Q: What is the target, and where does the binder sit on it?

A: It is a HEAT repeat protein from Fusobacterium, possibly just one domain of it. The binder, a nanobody, is modelled against a helical surface that mixes charged and hydrophobic side chains. All structures and binding effects here are computed, not measured in a laboratory.

Q: The sequences are these, with the nanobody numbered straight along its chain.

Target: MKKKHSPKLINCVYDLAVMELDYMKEDEFFNIARKCTYALGYTNTPKAKEKLELLAKNENELIREYAIKQLNRHDFTDKDVEEQD

Starting nanobody: QVQLQESGGGLVQAGGSLRLSCAASGRTLKYYVMGWFRQAPGKEREFVTAISWLGDPLNYADSVKGRFTISRDNAKNTAYLQMNSLKPEDTAVYYCAGADTAYSIRLGEYAYWGQGTQVTVSS

Here is the predicted structure of the unmutated complex.
């Protein structure tokens, strides 16, 4: 199945993963972060891998764990869409 | 299937040095914590040191601090333990281990283990 994920979408998913707003409950933050790391893993491109590596350096230990698990579950061999016309 | 294989063990005089290698095959361990443990006869397996996926040492057991150095080469899928100023108390079977977590120094968190390599330090 051909994936169509642009670098802009990948950047947006990363930004959501690290977003902390004053009104967010802790469990809402972690649910969003978990879903974002899953989405980056499923994207399976070198750009998504790069973002997961940034998340694996995050100050929050749960975010680091989410990212490490995805980095080890995928091969990141799909091609990024931005390289297309 | 991940397989870990240690090498570099042997017999050495006190004050000498050895370099242990732990080569992984089957898949990359780039995003794993890699650790070294040891077990002397009649004793429980104990933590020696570990290194993060970024190449930063996570901790050293007090008994080896300043004498042992952990490193890794992800291009070769290999972790290393440089052991200097060896003492008879360092005699043990040394095990390489891997954990797919961001941080681990606890034995129970390591999923992959090598077969072990004997290090014997004589007077």
């Amino acid at each position: 199945m051909k994936k169509k994920h642009s670098p802009k979408l990948i950047n947006c998913v990363y930004d959501l993963a690290v977003m902390e707003l004053d009104y967010m409950k802790e469990d809402e933050f972690f649910n969003i972060a978990r879903k974002c790391t899953y989405a980056l893993g499923y994207t399976n491109t070198p750009k998504a891998k790069e973002k997961l590596e940034l998340l694996a350096k995050n100050e929050n230990e749960l975010i680091r764990e989410y990212a490490i698990k995805q980095l080890n579950r995928h091969d990141f061999t799909d091609k990024d869409v931005e390289e297309q016309d | 299937q991940v397989q870990l294989q240690e090498s570099g063990g042997g017999l050495v005089q006190a004050g000498g040095s050895l370099r242990l290698s732990c080569a992984a095959s089957g898949r990359t361990l780039k995003y794993y914590v890699m650790g070294w443990f040891r077990q002397a006869p009649g004793k429980e397996r104990e933590f020696v040191t570990a290194i993060s996926w970024l190449g930063d040492p996570l901790n050293y057991a007090d008994s080896v601090k300043g004498r042992f150095t952990i490193s890794r080469d992800n291009a070769k899928n290999t972790a290393y333990l440089q052991m200097n100023s060896l003492k008879p108390e360092d005699t043990a079977v040394y095990y390489c281990a891997g954990a797919d977590t961001a941080y681990s120094i606890r034995l129970g968190e390591y999923a992959y283990w090598g077969q072990g390599t004997q290090v014997t330090v004589s007077s």

What holds them together?

A: In the nanobody's CDR1, Arg27, Lys30, Tyr31 and Tyr32 meet the target's Lys49, Glu53, Leu71 and Asn72. In CDR2, Trp53 lies across target Glu53, Ala56, Lys57 and Ile68, with Leu54 alongside. In CDR3, Asp100 and Ala102 reach target Arg64, Glu65 and Lys69. Each candidate mutates the best nanobody so far, called the template, and is compared with it.

Q: True or false: Arg27Glu with Asp100Gly would outperform the template.

A: False, it is predicted to underperform. Arg27 hydrogen-bonds to the backbone of target Asn72, while Asp100 makes a salt bridge and a backbone hydrogen bond with target Lys69. The candidate has no reliable placement. Reversing one charge or removing the other could be responsible.

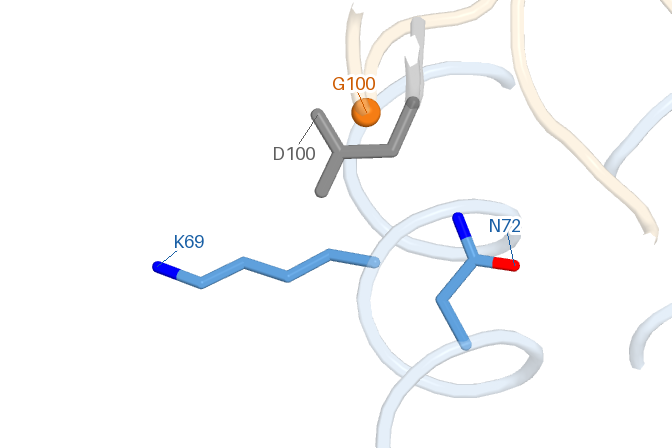
Asp100Gly near target Lys69 and Asn72, with the old side chain gray, the new one orange and target residues blue. In every panel, a dashed line is a polar contact in that particular model; a bond that most other predictions lack is treated as absent in the text.

Q: Would Glu109Asp be a step backward?

A: No, in the predictions it is more like standing still. This CDR3 residue makes no lasting target contact in either form, and shortening it preserves its charge. The template stays.

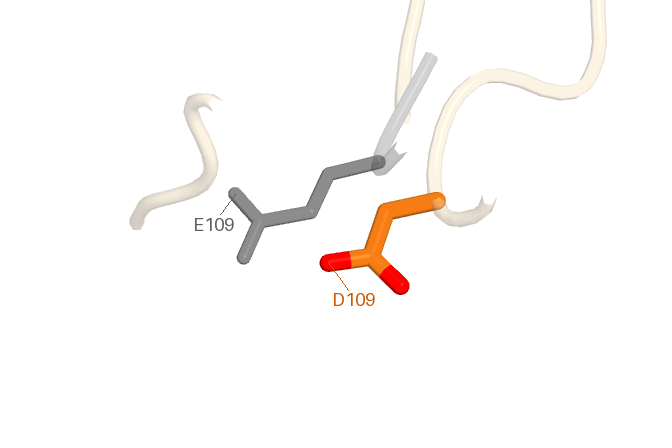
Glu109Asp, with no target residue near enough to draw.

Q: Should I worry that Leu54Trp might wreck binding?

A: Yes, binding is predicted to worsen. Leu54 rests against target Lys57, and with tryptophan the nanobody finds no convincing pose. The large, rigid ring may not fit where leucine does.

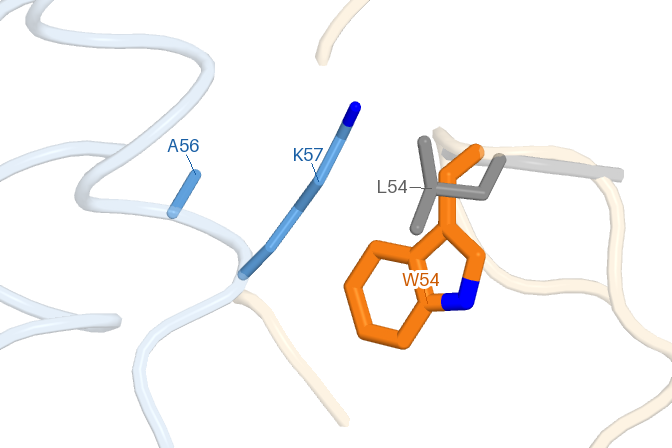
Leu54Trp laid onto the template's pose, beside target Ala56 and Lys57.

Q: Which direction does affinity move with Thr28Ser and Thr101Ser?

A: Predicted affinity stays about where it is. Position 28 in CDR1 has no persistent contact either way. In CDR3, Thr101 grazes target Glu65 and Ile68, whereas serine hydrogen-bonds to Glu65. That bond brings the pair no clear gain, so neither mutation is kept.

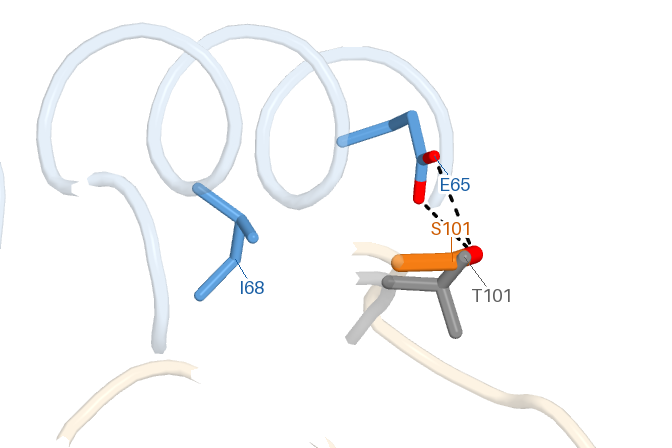
Thr101Ser beside target Glu65 and Ile68.

Q: Does Asp100Gln outperform the template?

A: No, it is expected to underperform. Aspartate's salt bridge and backbone hydrogen bond with target Lys69 give way to an uncertain pose. Glutamine is both neutral and longer, and this candidate alone cannot say which matters.

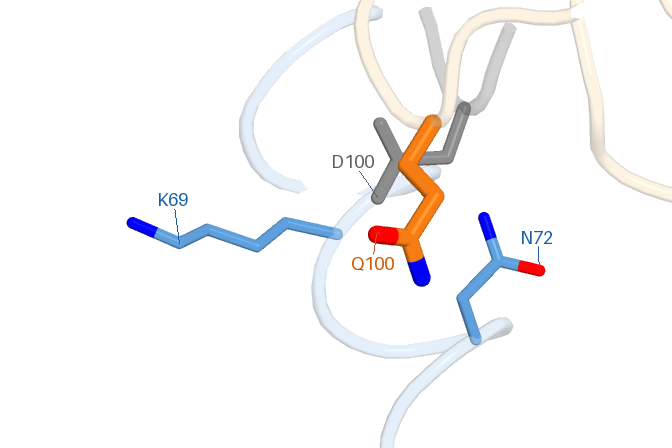
Asp100Gln beside target Lys69 and Asn72.

Q: True or false: Leu54Tyr binds less tightly than the template.

A: True, as modelled. Leucine's packing against target Lys57 is again replaced by no dependable arrangement. Two aromatic replacements faring poorly suggests that this spot dislikes bulky rings.

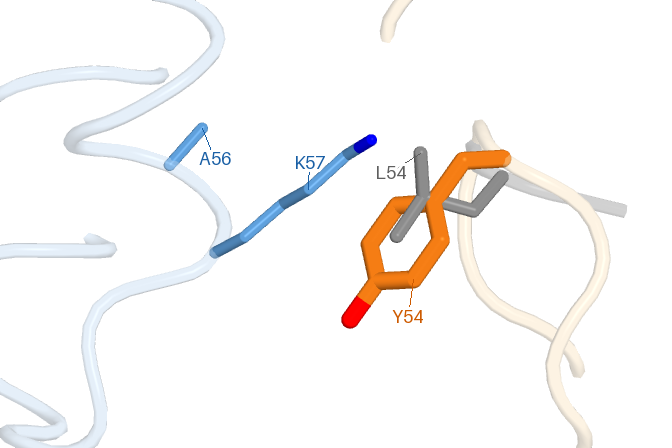
Leu54Tyr beside target Ala56 and Lys57.

Q: True or false: Tyr31Leu with Tyr103His would outperform the template.

A: False, the prediction is weaker binding, with no settled pose. Tyr31 lies against target Lys49, Glu53 and Leu71 and hydrogen-bonds to Glu53, while Tyr103 in CDR3 has no regular contact. Leucine lacks both ring and hydroxyl, making it the likelier cause, though the two are not separated.

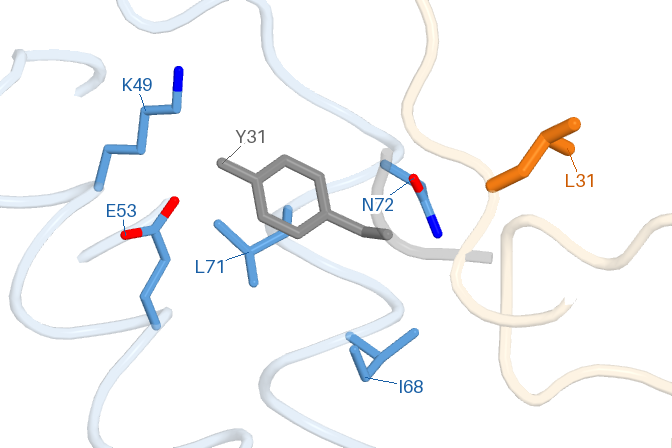
Tyr31Leu laid onto the template's pose, among target Lys49, Glu53, Ile68, Leu71 and Asn72.

Q: Would Arg27His with Tyr32Asp be a step backward?

A: Yes, computed binding worsens. Both original residues engage target Asn72, Arg27 by a hydrogen bond and Tyr32 by packing, and the candidate cannot be placed with confidence. Histidine's shorter reach or the loss of tyrosine's broad face might explain it.

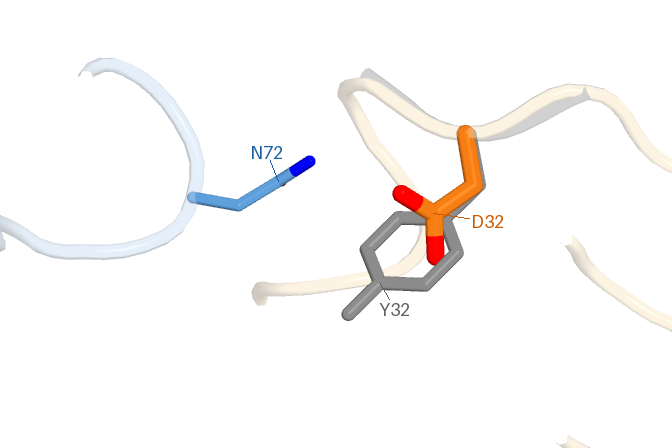
Tyr32Asp laid onto the template's pose, beside target Asn72.

Q: I'm worried Tyr103Ser with Ile105Val might harm binding. Should I be?

A: No, the pair is predicted to enhance it. Neither original CDR3 residue holds a steady contact, and afterward Ser103 only brushes target Glu65 while Val105 still makes none. The contacts do not explain the gain, although smaller side chains might let the loop settle better. Both mutations enter the template.

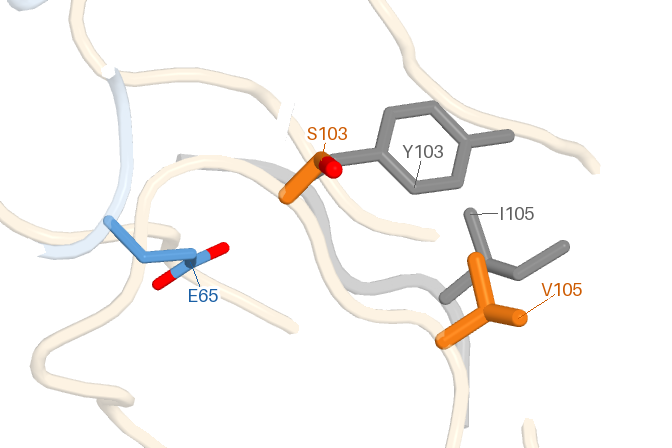
Tyr103Ser and Ile105Val, with target Glu65.

Q: Which way does affinity move with Asp100Asn?

A: Sharply upward, in the predictions. In this template, Asp100 lies against target Lys69 and Asn72, forming a salt bridge and a backbone hydrogen bond with the first and a hydrogen bond with the second. Asparagine gives up the salt bridge and the packing with Lys69 but keeps the rest.

A short polar shape seems to matter more than charge, which would also fit the longer glutamine's poor showing on the earlier template. A neutral amide may also be cheaper to strip of water. Asn100 is carried forward.

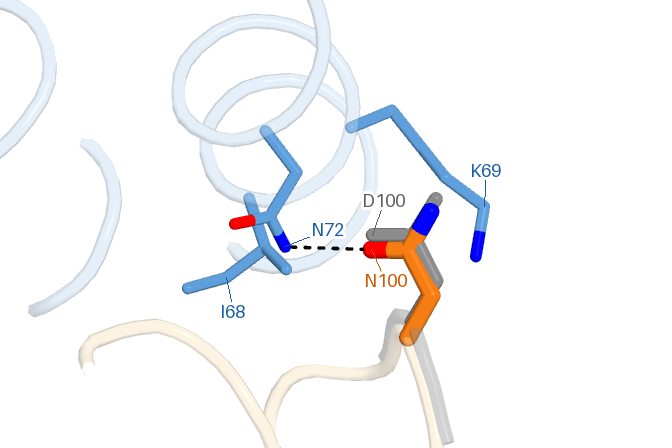
Asp100Asn beside target Ile68, Lys69 and Asn72.

Q: Does Ser52Asn with Arg106Glu outperform the template?

A: Yes, it is predicted to. Neither position 52 in CDR2 nor position 106 in CDR3 keeps a target contact before or after, so the contacts offer no explanation. Loop shape or longer-range electrostatics could be involved. Both mutations join the template.

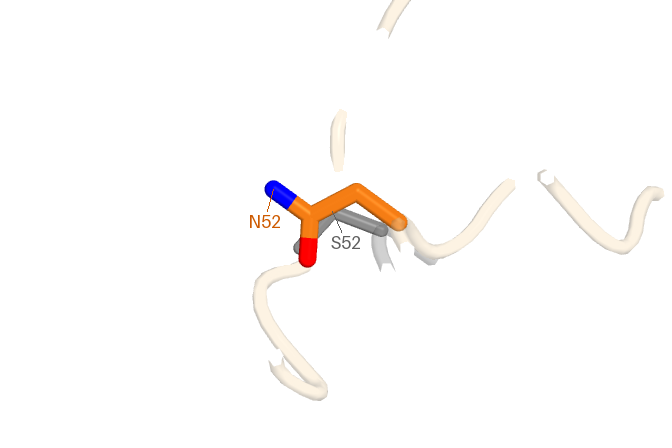
Ser52Asn, with no target residue within drawing range.

Q: True or false: Tyr31Asn with Trp53Phe binds less tightly than the template.

A: True, much less tightly by prediction. Here Tyr31 leans on target Glu53 and Leu71, hydrogen-bonds to Glu53 and makes a backbone hydrogen bond with Asn72. The nanobody's Trp53 covers target Glu53, Ala56, Lys57 and Ile68. With both shrunk, no credible pose emerges, probably because too much packing surface is lost, though their shares are unknown.

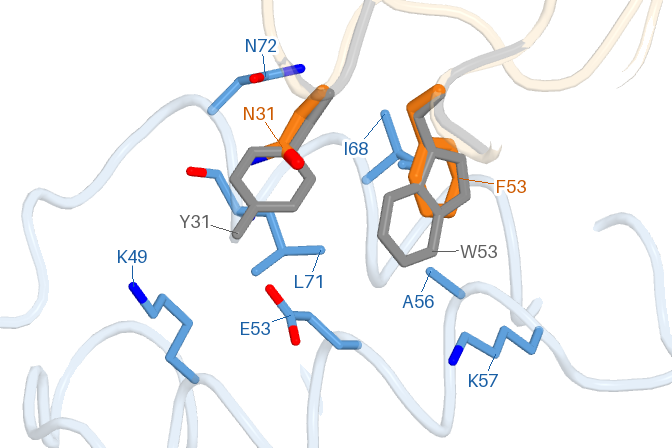
Tyr31Asn and Trp53Phe laid onto the template's pose, among target Lys49, Glu53, Ala56, Lys57, Ile68, Leu71 and Asn72.

Q: True or false: Asn100Ala with Ala102Pro would outperform the template.

A: False, it is expected to fall far short, and its placement is uncertain. Alanine cannot supply Asn100's side-chain hydrogen bonding to target Asn72. Ala102 nestles against target Arg64, Glu65 and Ile68, with a backbone hydrogen bond to Glu65. Proline has no backbone NH to donate and restricts the loop, so either mutation could hurt.

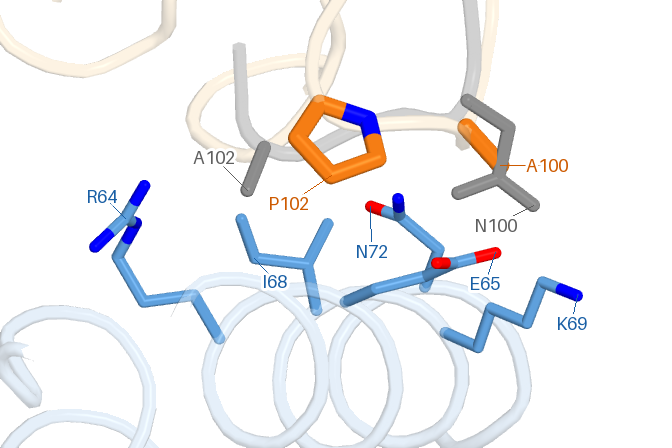
Ala102Pro and Asn100Ala, with target Arg64, Glu65, Ile68, Lys69 and Asn72.

Q: Would Arg27Phe with Leu54Gln be a step backward?

A: Yes, a large one in the predictions. Phe27 loses arginine's hydrogen bond to the backbone of target Asn72 and makes no stable contact instead. Gln54 still lies against target Lys57, as leucine does. The lost bond is the more visible cause, but a polar residue at 54 may also cost something.

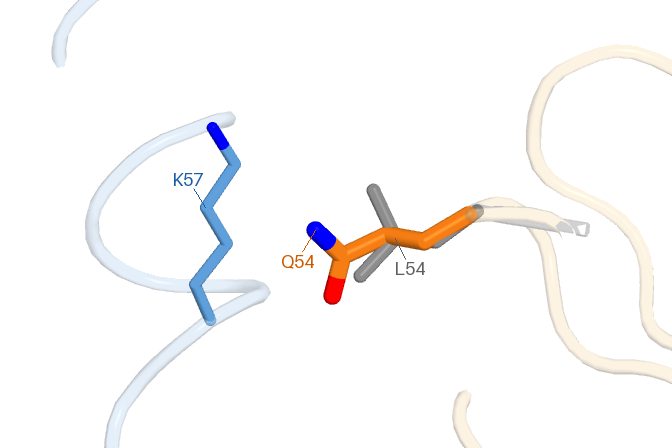
Leu54Gln beside target Lys57.

Q: Should I worry about Thr101Val?

A: Yes, binding is predicted to weaken. In this template Thr101 hydrogen-bonds to target Glu65, whereas valine only skims Glu65, Ile68 and Lys69. Valine has nearly the same shape but no hydroxyl, so that group appears to matter. This fits serine being tolerated earlier.

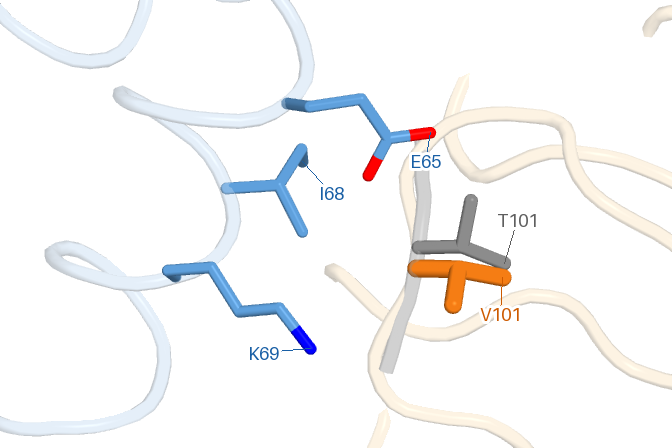
Thr101Val beside target Glu65, Ile68 and Lys69.

Q: Which direction does affinity move with Asn100Ala and Ser103Gly?

A: Downward, as computed. Ala100 loses asparagine's hydrogen bonds with target Lys69 and Asn72, and only lightly touches Ile68 and Asn72. Ser103 grazes target Arg64 and Glu65, and glycine grazes just Glu65. The lost bonds seem the likelier cause, though glycine may also loosen the loop.

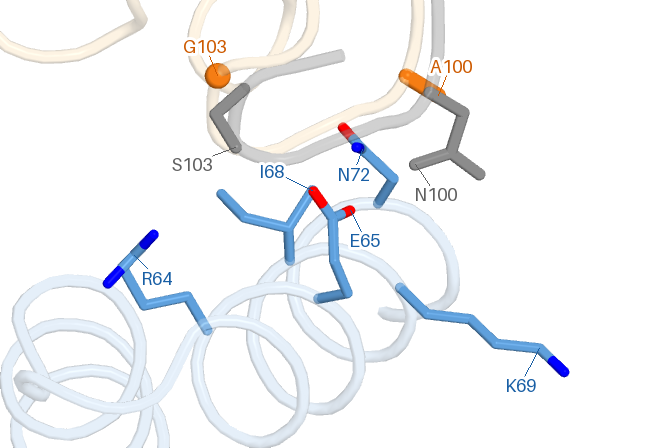
Asn100Ala and Ser103Gly, with target Arg64, Glu65, Ile68, Lys69 and Asn72.

Q: Which design comes out best overall?

A: The template carrying Ser52Asn, Asp100Asn, Tyr103Ser, Ile105Val and Arg106Glu. It is predicted to bind far better than the starting nanobody, with moderate confidence in its modelled interface.

Final nanobody: QVQLQESGGGLVQAGGSLRLSCAASGRTLKYYVMGWFRQAPGKEREFVTAINWLGDPLNYADSVKGRFTISRDNAKNTAYLQMNSLKPEDTAVYYCAGANTASSVELGEYAYWGQGTQVTVSS

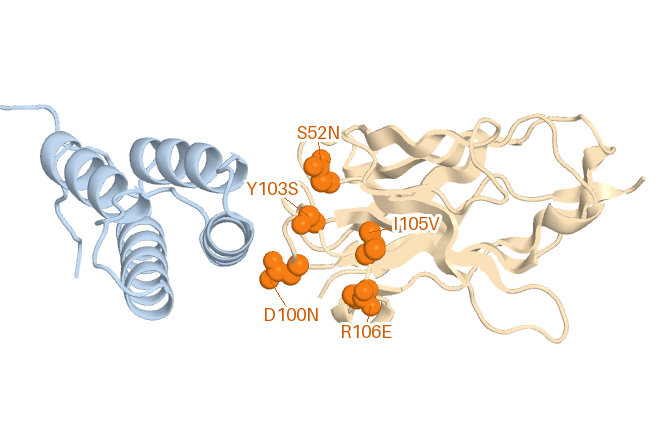
The whole final complex, with the target pale blue, the nanobody pale orange and side chains that differ from the start as orange spheres.

Q: What does this target want from a binder?

A: In CDR3, the predictions favor a short, neutral amide at 100 for target Asn72, with a backbone hydrogen bond to Lys69, and a hydroxyl at 101 for target Glu65. The best design also keeps a small Ala102, whose backbone bonds to Glu65.

In CDR1 and CDR2, they favor keeping Tyr31 and Trp53 as broad aromatic surfaces over the target's helices, Arg27 and Tyr32 at target Asn72, and Leu54 against target Lys57. Lys30, never mutated, forms a salt bridge with target Glu53. The gains from changing 103 with 105, and 52 with 106, belong to each pair and remain unexplained.

The predictions disfavor aromatic rings at 54, glutamine at 100 and valine at 101. Replacing Arg27, Tyr31, Tyr32, Trp53 or Ala102, or trimming 100 to alanine or glycine, also looks risky, though that evidence comes only from paired mutations.